Interviewer: The target is a putative metal-dependent enzyme of the double-stranded beta helix superfamily, from the Rhizobium/Agrobacterium group. Its sequence is: MLLSSSAYQDVKMNEVLGELANRSSFLVREYLRSTRETLELMLAKPELLKGIPLRSEPGTYSRNLLLGEGDMSVWAMTWASGAKTSIHDHHCSCCFGVLQGSLTEIRYHSLEGNKVVERERVARNAGFIDCLLPSGPNIHMMANESSEDVISIHIYGYDHMLHKTSVRQEYEVVAG

The binder is a nanobody, numbered sequentially along its chain, and starts as: EVQLVESGGGLVQAGGSLRLSCVASGIDIEGDLMAWYRQPPGNERDWVATIEGSSTNYADSVKGRFTVSRDNAKNTLYLQMNSLEPEDTATYYCWDNWYNIWGQGTLVTVSS

Computed backbone of the complex, before any changes:
């Protein structure tokens, strides 16, 4: 739709940008709500994964693509006992839910460069759901510190045809 | 063609050292989640070590003796094995998680 010249009269910069801010905040919240609701459903109905082959290898975690749709990808992760990720943050939104077992999430506070310090260590049990935005604090490591296999579902805001992973940067913990 | 090729296996006396190489072609392994596995004669495949980016993890049986590393410029994954024991005798396999590709294996025999 083309705007007439009269539509620009009395328009101020703070009003234009304020409207953008309001619409953008609403759309982001709706996206996160949709992803959270999807995770809630999948965690409540584990039979939805029946018949879908999930790769699993001892000592490590495995990523299994469930859906690739534009700038969104959905993955099932299997975590053998002792599996862990790097310490990393994300270039995209990351929502996840724990379907089976317990993952340890370790969260970090950034220092200068690629250095971090541990801030929090918590068990994320089956049923747990959380979402992170790239602009928020989101440096973490995930690990299966239990003796049982863990399954989690992840919804990322990236195109799996264009990016290998959601990882933006890896970090090193400073010795205490 | 896409493949991982292991080399560096052989016969070594207990207490000795070997370095295994896994050269990738047709794919770029930089940053990938990769691992070494081994299959002792007549037994199941066992996990040895994992690397993702610069982060590493090891099976308890090899911790302190084995080191996994990666040279991105050579597109090669390494396993440095020190203080070898007869129980380390196995065919060693390289794996890239992202591409789900396994090498053909390289045999390591540790004599007493």
């Amino acid at each position: 739709m083309l705007l007439s010249s009269s539509a620009y009269q009395d328009v101020k910069m703070n009003e234009v940008l304020g409207e953008l801010a309001n619409r953008s905040s609403f759309l982001v919240r709706e996206y996160l709500r949709s992803t959270r609701e999807t995770l809630e459903l999948m965690l409540a109905k584990p039979e939805l994964l029946k018949g879908i082959p999930l790769r699993s290898e001892p000592g490590t975690y495995s990523r299994n693509l469930l859906l690739g749709e534009g700038d969104m990808s959905v993955w099932a992760m299997t975590w053998a006992s002792g599996a862990k990720t790097s310490i990393h943050d994300h270039h995209c939104s990351c929502c996840f839910g724990v379907l089976q077992g317990s993952l340890t999430e370790i969260r970090y506070h950034s220092l200068e460069g690629n250095k971090v310090v541990e801030r929090e260590r918590v068990a994320r049990n089956a049923g747990f759901i959380d979402c992170l935005l790239p602009s928020g604090p989101n440096i973490h490591m995930m690990a299966n510190e239990s003796s049982e296999d863990v399954i989690s579902i992840h919804i990322y805001g990236y195109d799996h045809m264009l990016h290998k992973t959601s990882v933006r940067q890896e970090y090193e913990v400073v010795a205490g | 063609e896409v493949q991982l090729v292991e080399s560096g296996g052989g016969l070594v006396q207990a207490g000795g050292s070997l370095r295994l190489s896994c050269v990738a072609s047709g794919i770029d392994i930089e940053g990938d989640l990769m691992a070494w596995y081994r299959q002792p004669p007549g037994n199941e495949r066992d996990w040895v070590a994992t690397i993702e980016g610069s982060s590493t993890n090891y099976a308890d049986s090899v911790k302190g003796r084995f080191t996994v590393s990666r040279d991105n410029a050579k597109n090669t994954l390494y396993l440095q094995m020190n203080s070898l024991e007869p129980e380390d005798t196995a065919t060693y396999y390289c794996w890239d998680n992202w591409y789900n590709i396994w090498g053909q294996g390289t045999l390591v025999t540790v004599s007493s």

What is the site like?

Designer: It spans target strand residues Tyr61 to Arg63 and Glu170, and loops bearing Arg55, Glu57 to Thr60, Lys84 to Ser86 and Lys164. All structures and outcomes here are computed, with no experimental measurement behind them.

Interviewer: Does changing binder Asp28 to Ser and Tyr99 to Asp do anything to binding?

Designer: Not really; the prediction is about neutral. In CDR1, Ser28 keeps the backbone hydrogen bond to target Lys164. In CDR3, Tyr99 only grazes that lysine, and Asp99 finds no stable partner. Binder Asn100 loses its hydrogen bond to target Arg55. The starting design remains the baseline.

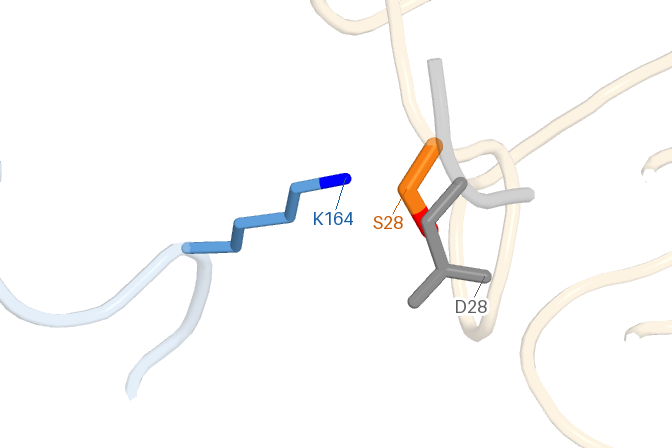
Binder Asp28 to Ser near target Lys164, with the old side chain gray, the new one orange and target residues blue. The close-ups each come from a single predicted structure, whose polar contacts are dashed; the description keeps to bonds found in a majority of the models.

Interviewer: Is complex formation favoured or disfavoured by Asp28 to Gly?

Designer: Neither, in the prediction, so the baseline stays. The hydrogen bond to target Lys164 uses the binder's backbone, which glycine still supplies.

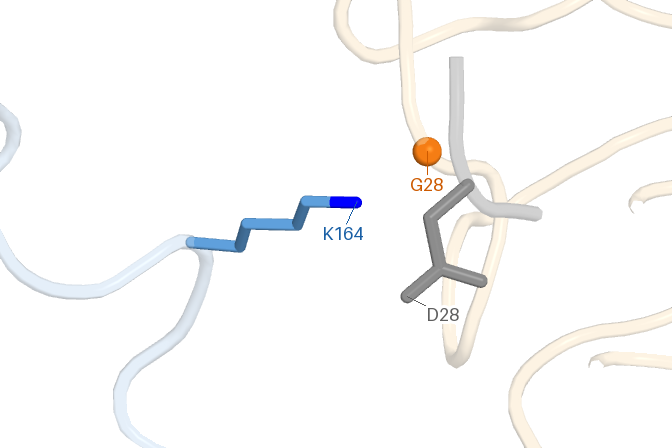
Binder Asp28 to Gly near target Lys164.

Interviewer: Do Glu52 to Ser and Ser54 to Tyr, both in CDR2, improve or worsen binding?

Designer: They worsen predicted binding greatly and are dropped. Glu52 lies against target Tyr61 and hydrogen-bonds to it, while the shorter serine hardly reaches. Tyr54 gives up a backbone hydrogen bond to target Glu170, instead resting against Glu170 and Glu172 and bonding to Asn114. Either edit could be responsible.

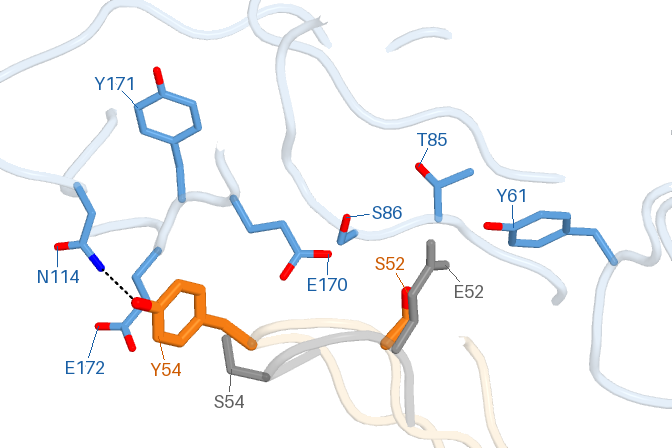
Binder Glu52 to Ser and Ser54 to Tyr, with target residues including Tyr61, Asn114 and Glu170.

Interviewer: Any binding penalty from Asp28 to Tyr with Glu52 to Leu?

Designer: Yes, a large predicted penalty, so neither is kept. Leucine cannot reproduce glutamate's hydrogen bond to target Tyr61, but the variant has no reliable placement on the target, so that explanation is conjecture.

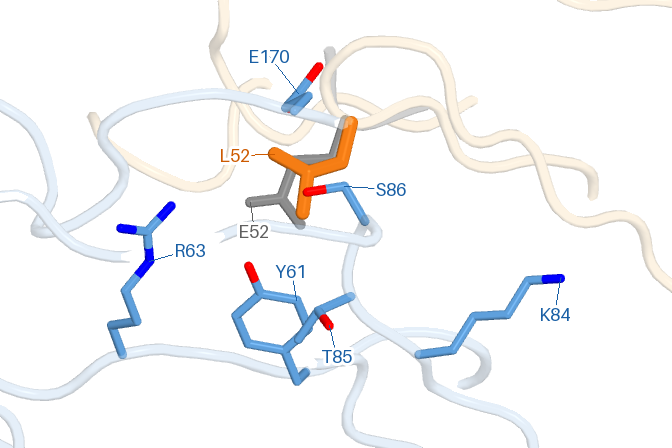
Binder Glu52 to Leu, laid onto the earlier design's pose, near target Tyr61, Ser86 and Glu170.

Interviewer: Do Leu33 to Asn and Tyr99 to Asp make the binder stick better?

Designer: Yes, predicted binding improves, and this becomes the baseline. In CDR1, Asn33 has less contact with target Tyr61 than leucine does. Asp99 now forms a salt bridge with target Lys164, and binder Glu52 gains contacts with target Thr85 and Ser86. The charge pairing plausibly helps, but Asp99 makes no such bridge alongside Ser28, so the credit belongs to the pair.

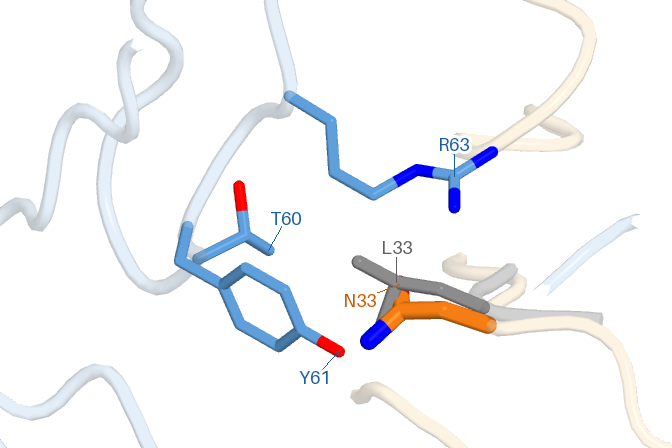
Binder Leu33 to Asn near target Thr60, Tyr61 and Arg63.

Interviewer: How do Glu52 to Asn and Asn100 to Gln alter recognition of the target?

Designer: Predicted recognition becomes far worse, and the baseline stands. There, Glu52 hydrogen-bonds to target Tyr61 and Ser86, and Asn100 in CDR3 to target Arg55. Changing their lengths may spoil those bonds, though this variant's docking is too uncertain to tell.

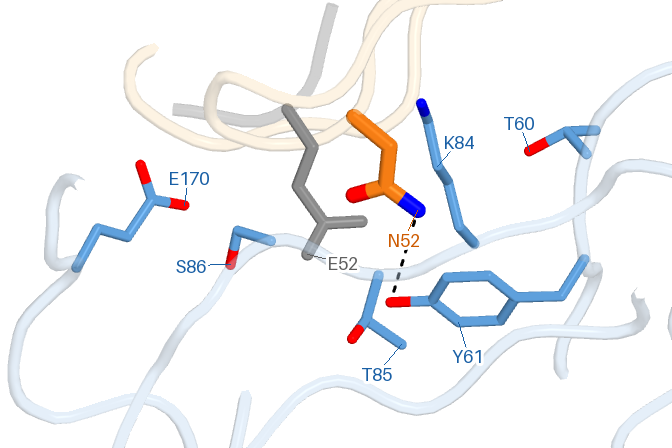
Binder Glu52 to Asn near target Tyr61, Thr85 and Ser86.

Interviewer: Does Asp28 to Thr do anything to binding?

Designer: Essentially nothing is predicted, so Asp28 stays. Threonine preserves the backbone bond to target Lys164, as serine and glycine do, suggesting that the side chain contributes little.

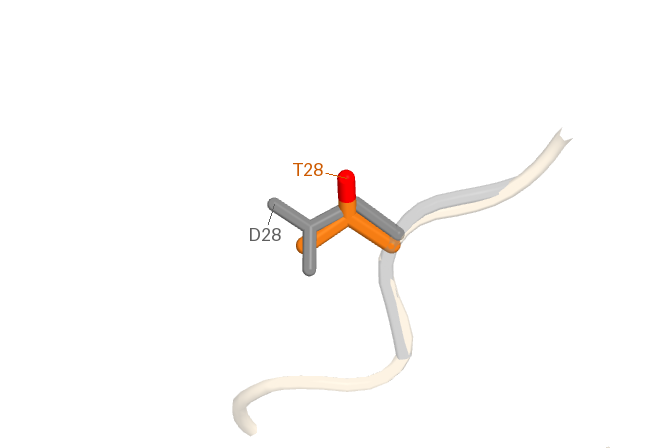
Binder Asp28 to Thr, with no target residue close enough to be drawn.

Interviewer: Does Asn100 to Phe favour or disfavour the complex?

Designer: It disfavours it in the prediction and is set aside. The ring still touches target Arg55 but cannot replace asparagine's hydrogen bond. Binder framework residues Tyr37 and Trp102 also lose contact with target Glu57, so the cost may extend beyond one bond.

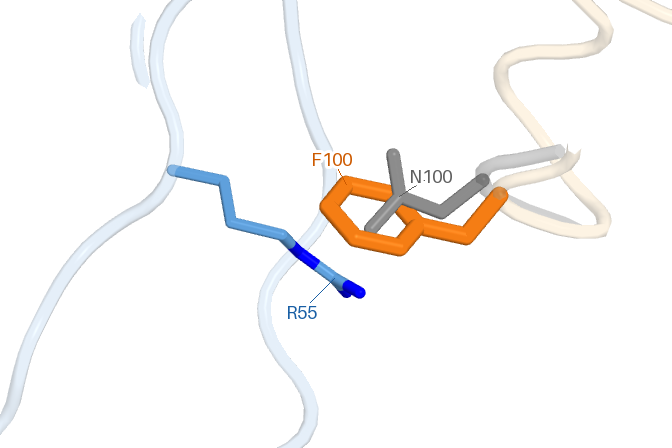
Binder Asn100 to Phe beside target Arg55.

Interviewer: Is binding better or worse with Asp32 to Pro and Glu52 to Gln?

Designer: It is predicted to be far worse, and both are discarded. The edits remove CDR1's salt bridge to target Lys164 and the charge on the residue bonding to target Tyr61 and Ser86. Proline also constrains the backbone. No dependable bound structure emerges to separate these effects.

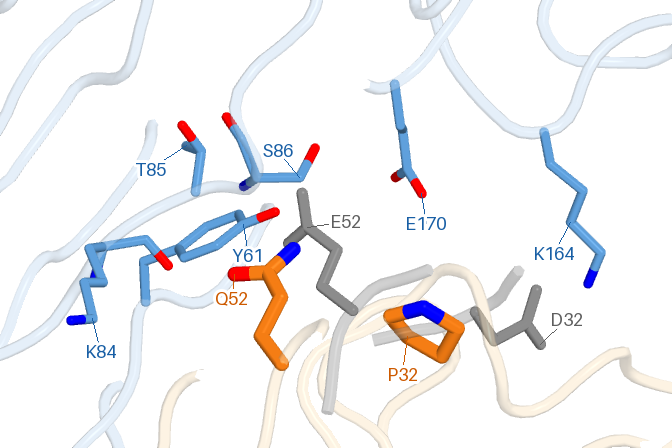
Binder Glu52 to Gln and Asp32 to Pro, with target residues including Tyr61, Ser86 and Lys164.

Interviewer: Is there a penalty for Gly53 to Tyr?

Designer: None; it brings a predicted gain and joins the baseline. This CDR2 glycine scarcely meets target Glu170, whereas tyrosine lies against both Val167 and Glu170, probably covering unused surface. Binder Ser54 adds a hydrogen bond to Glu170, and binder Glu52 no longer sits close to that like charge.

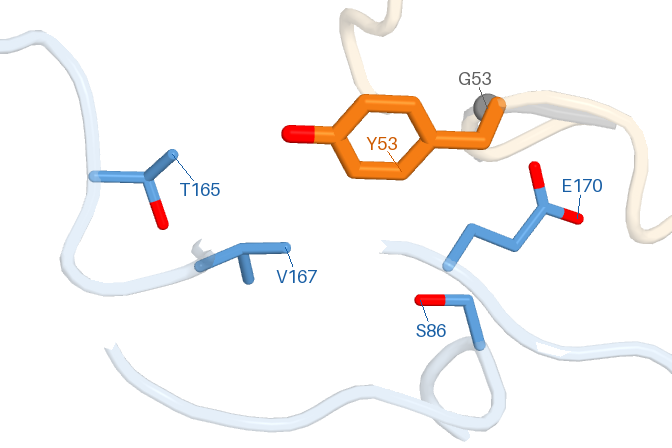
Binder Gly53 to Tyr near target Ser86, Thr165, Val167 and Glu170.

Interviewer: Does Asn100 to Gly make it stick better?

Designer: No, predicted binding worsens, so Asn100 stays. Without a side chain, the position loses its hydrogen bond and most of its contact with target Arg55. Hydrogen bonds from binder Tyr37 to target Thr60 and binder Trp98 to target Tyr61 also disappear.

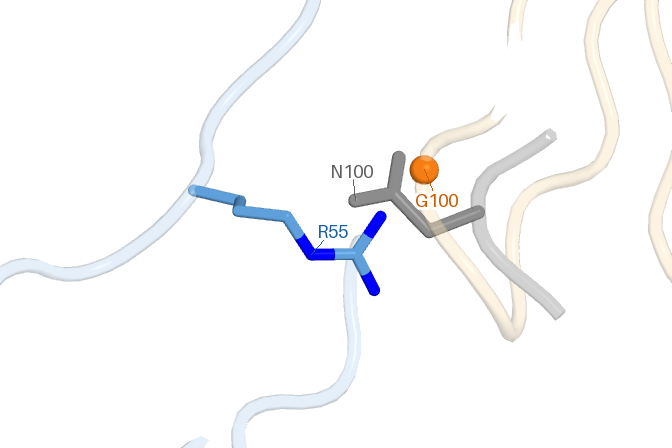
Binder Asn100 to Gly beside target Arg55.

Interviewer: How does Asn33 to Tyr affect recognition?

Designer: It worsens in the prediction, and the baseline is unchanged. Asparagine by now rests against target Tyr61. Tyrosine adds contact with target Thr60 and a bond to Tyr61's backbone, but binder Glu52 loses a hydrogen bond to target Ser86, and binder Trp98 loses one to Tyr61. The larger ring may unsettle its neighbours.

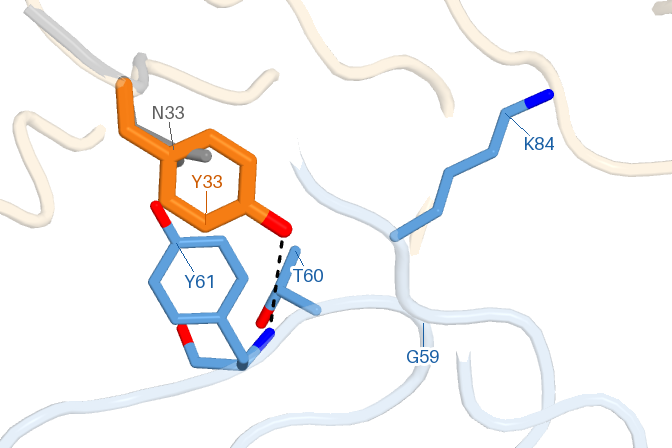
Binder Asn33 to Tyr near target Gly59, Thr60, Tyr61 and Lys84.

Interviewer: Does Asn57 to Trp change binding at all?

Designer: Yes, it strengthens predicted binding and enters the baseline. This CDR2 asparagine touches target Lys84 and hydrogen-bonds to the backbone of Gly82. Tryptophan gives up that bond but spreads across Lys84, Thr85 and Ser86, while binder Ser55 gains a hydrogen bond to target Glu170. Broader coverage of the loop likely outweighs the loss.

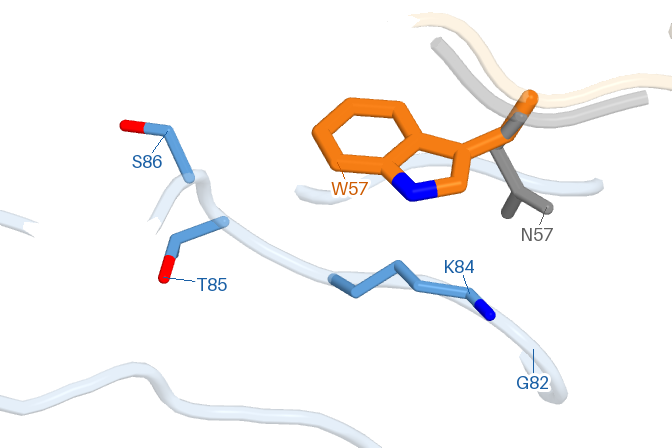
Binder Asn57 to Trp near target Gly82, Lys84, Thr85 and Ser86.

Interviewer: Is the complex favoured by Asn100 to Asp?

Designer: It is predicted to be about unaffected, so Asn100 remains. Aspartate keeps the contact with target Arg55 and replaces the hydrogen bond with a salt bridge. A short polar partner seems sufficient, with no evident reward for charge.

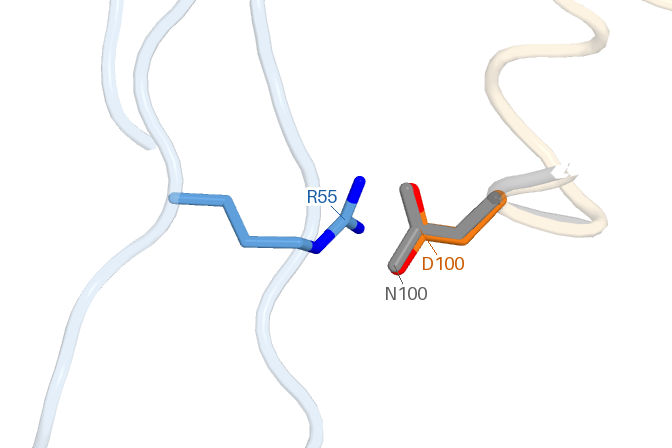
Binder Asn100 to Asp beside target Arg55.

Interviewer: Does Ala35 to Val improve or worsen binding?

Designer: Neither; the prediction looks neutral, and alanine stays. Valine at this CDR1 position makes fuller contact with target Thr60, but binder Trp95 loses touch with Thr60, and binder Asn33 with target Tyr61. The changes may cancel.

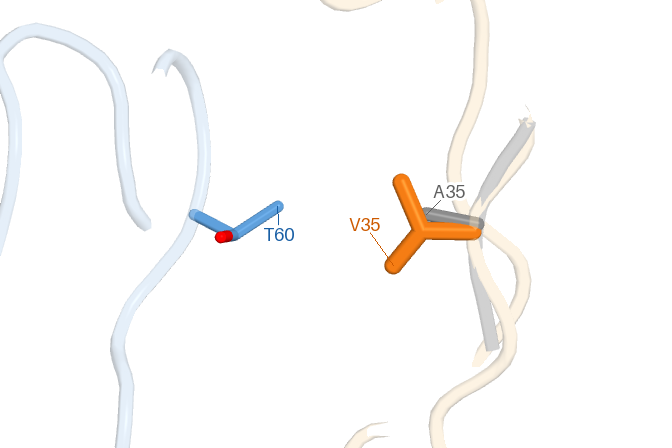
Binder Ala35 to Val beside target Thr60.

Interviewer: Any penalty from Trp95 to Val with Asn100 to Trp?

Designer: Yes, a predicted penalty, so both are dropped. In CDR3, Trp95 covers target Glu57 and Thr60, while valine holds no lasting contact. Trp100 touches target Arg55 without hydrogen-bonding to it, and binder Asn97 loses its bond to the backbone of target Tyr61. Both edits could contribute.

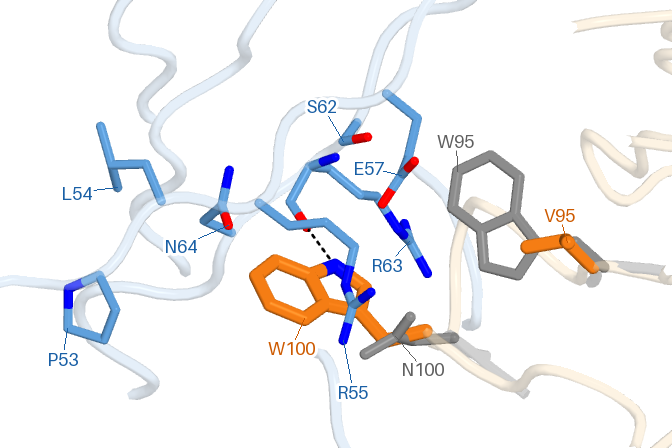
Binder Asn100 to Trp and Trp95 to Val, with target residues including Arg55, Glu57 and Arg63.

Interviewer: Which design comes out best?

Designer: The one carrying Leu33 to Asn, Tyr99 to Asp, Gly53 to Tyr and Asn57 to Trp. It is predicted to bind far better than the start, with a confidently modelled interface. Its sequence is: EVQLVESGGGLVQAGGSLRLSCVASGIDIEGDNMAWYRQPPGNERDWVATIEYSSTWYADSVKGRFTVSRDNAKNTLYLQMNSLEPEDTATYYCWDNWDNIWGQGTLVTVSS

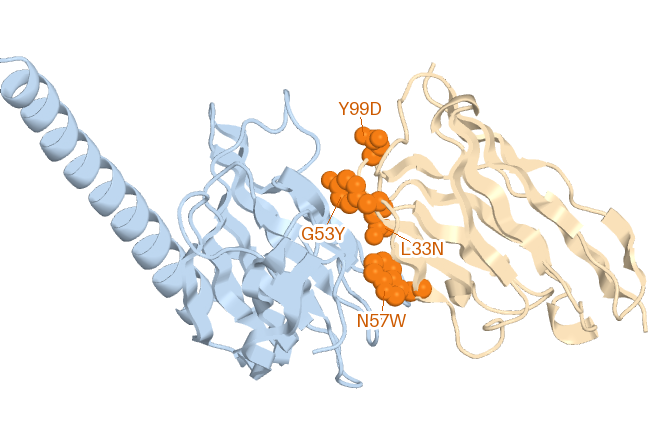
The whole final complex, with the target pale blue, the binder pale orange and side chains that differ from the start as orange spheres.

Interviewer: What does this target want from a binder?

Designer: The predictions favour large aromatics at binder position 53, against target Val167 and Glu170, and at 57, over target Lys84 to Ser86. Binder Tyr37, Trp47, Trp95 and Trp102 cover target Glu57 to Thr60, and Trp98 meets target Tyr61, Arg63 and Thr165.

Around that packing, the favoured design pairs binder Asp32 and Asp99 with target Lys164, and binder Ser54 and Ser55 with target Glu170. Binder Glu52, which bonds to target Tyr61 and Ser86, looks worth keeping: every variant replacing it fares far worse, although each carries a second edit.

Facing target Arg55, the predictions favour Asn or Asp at binder position 100 and argue against glycine or a bulky ring. They also disfavour tyrosine at binder position 33, while position 28 tolerates several small residues.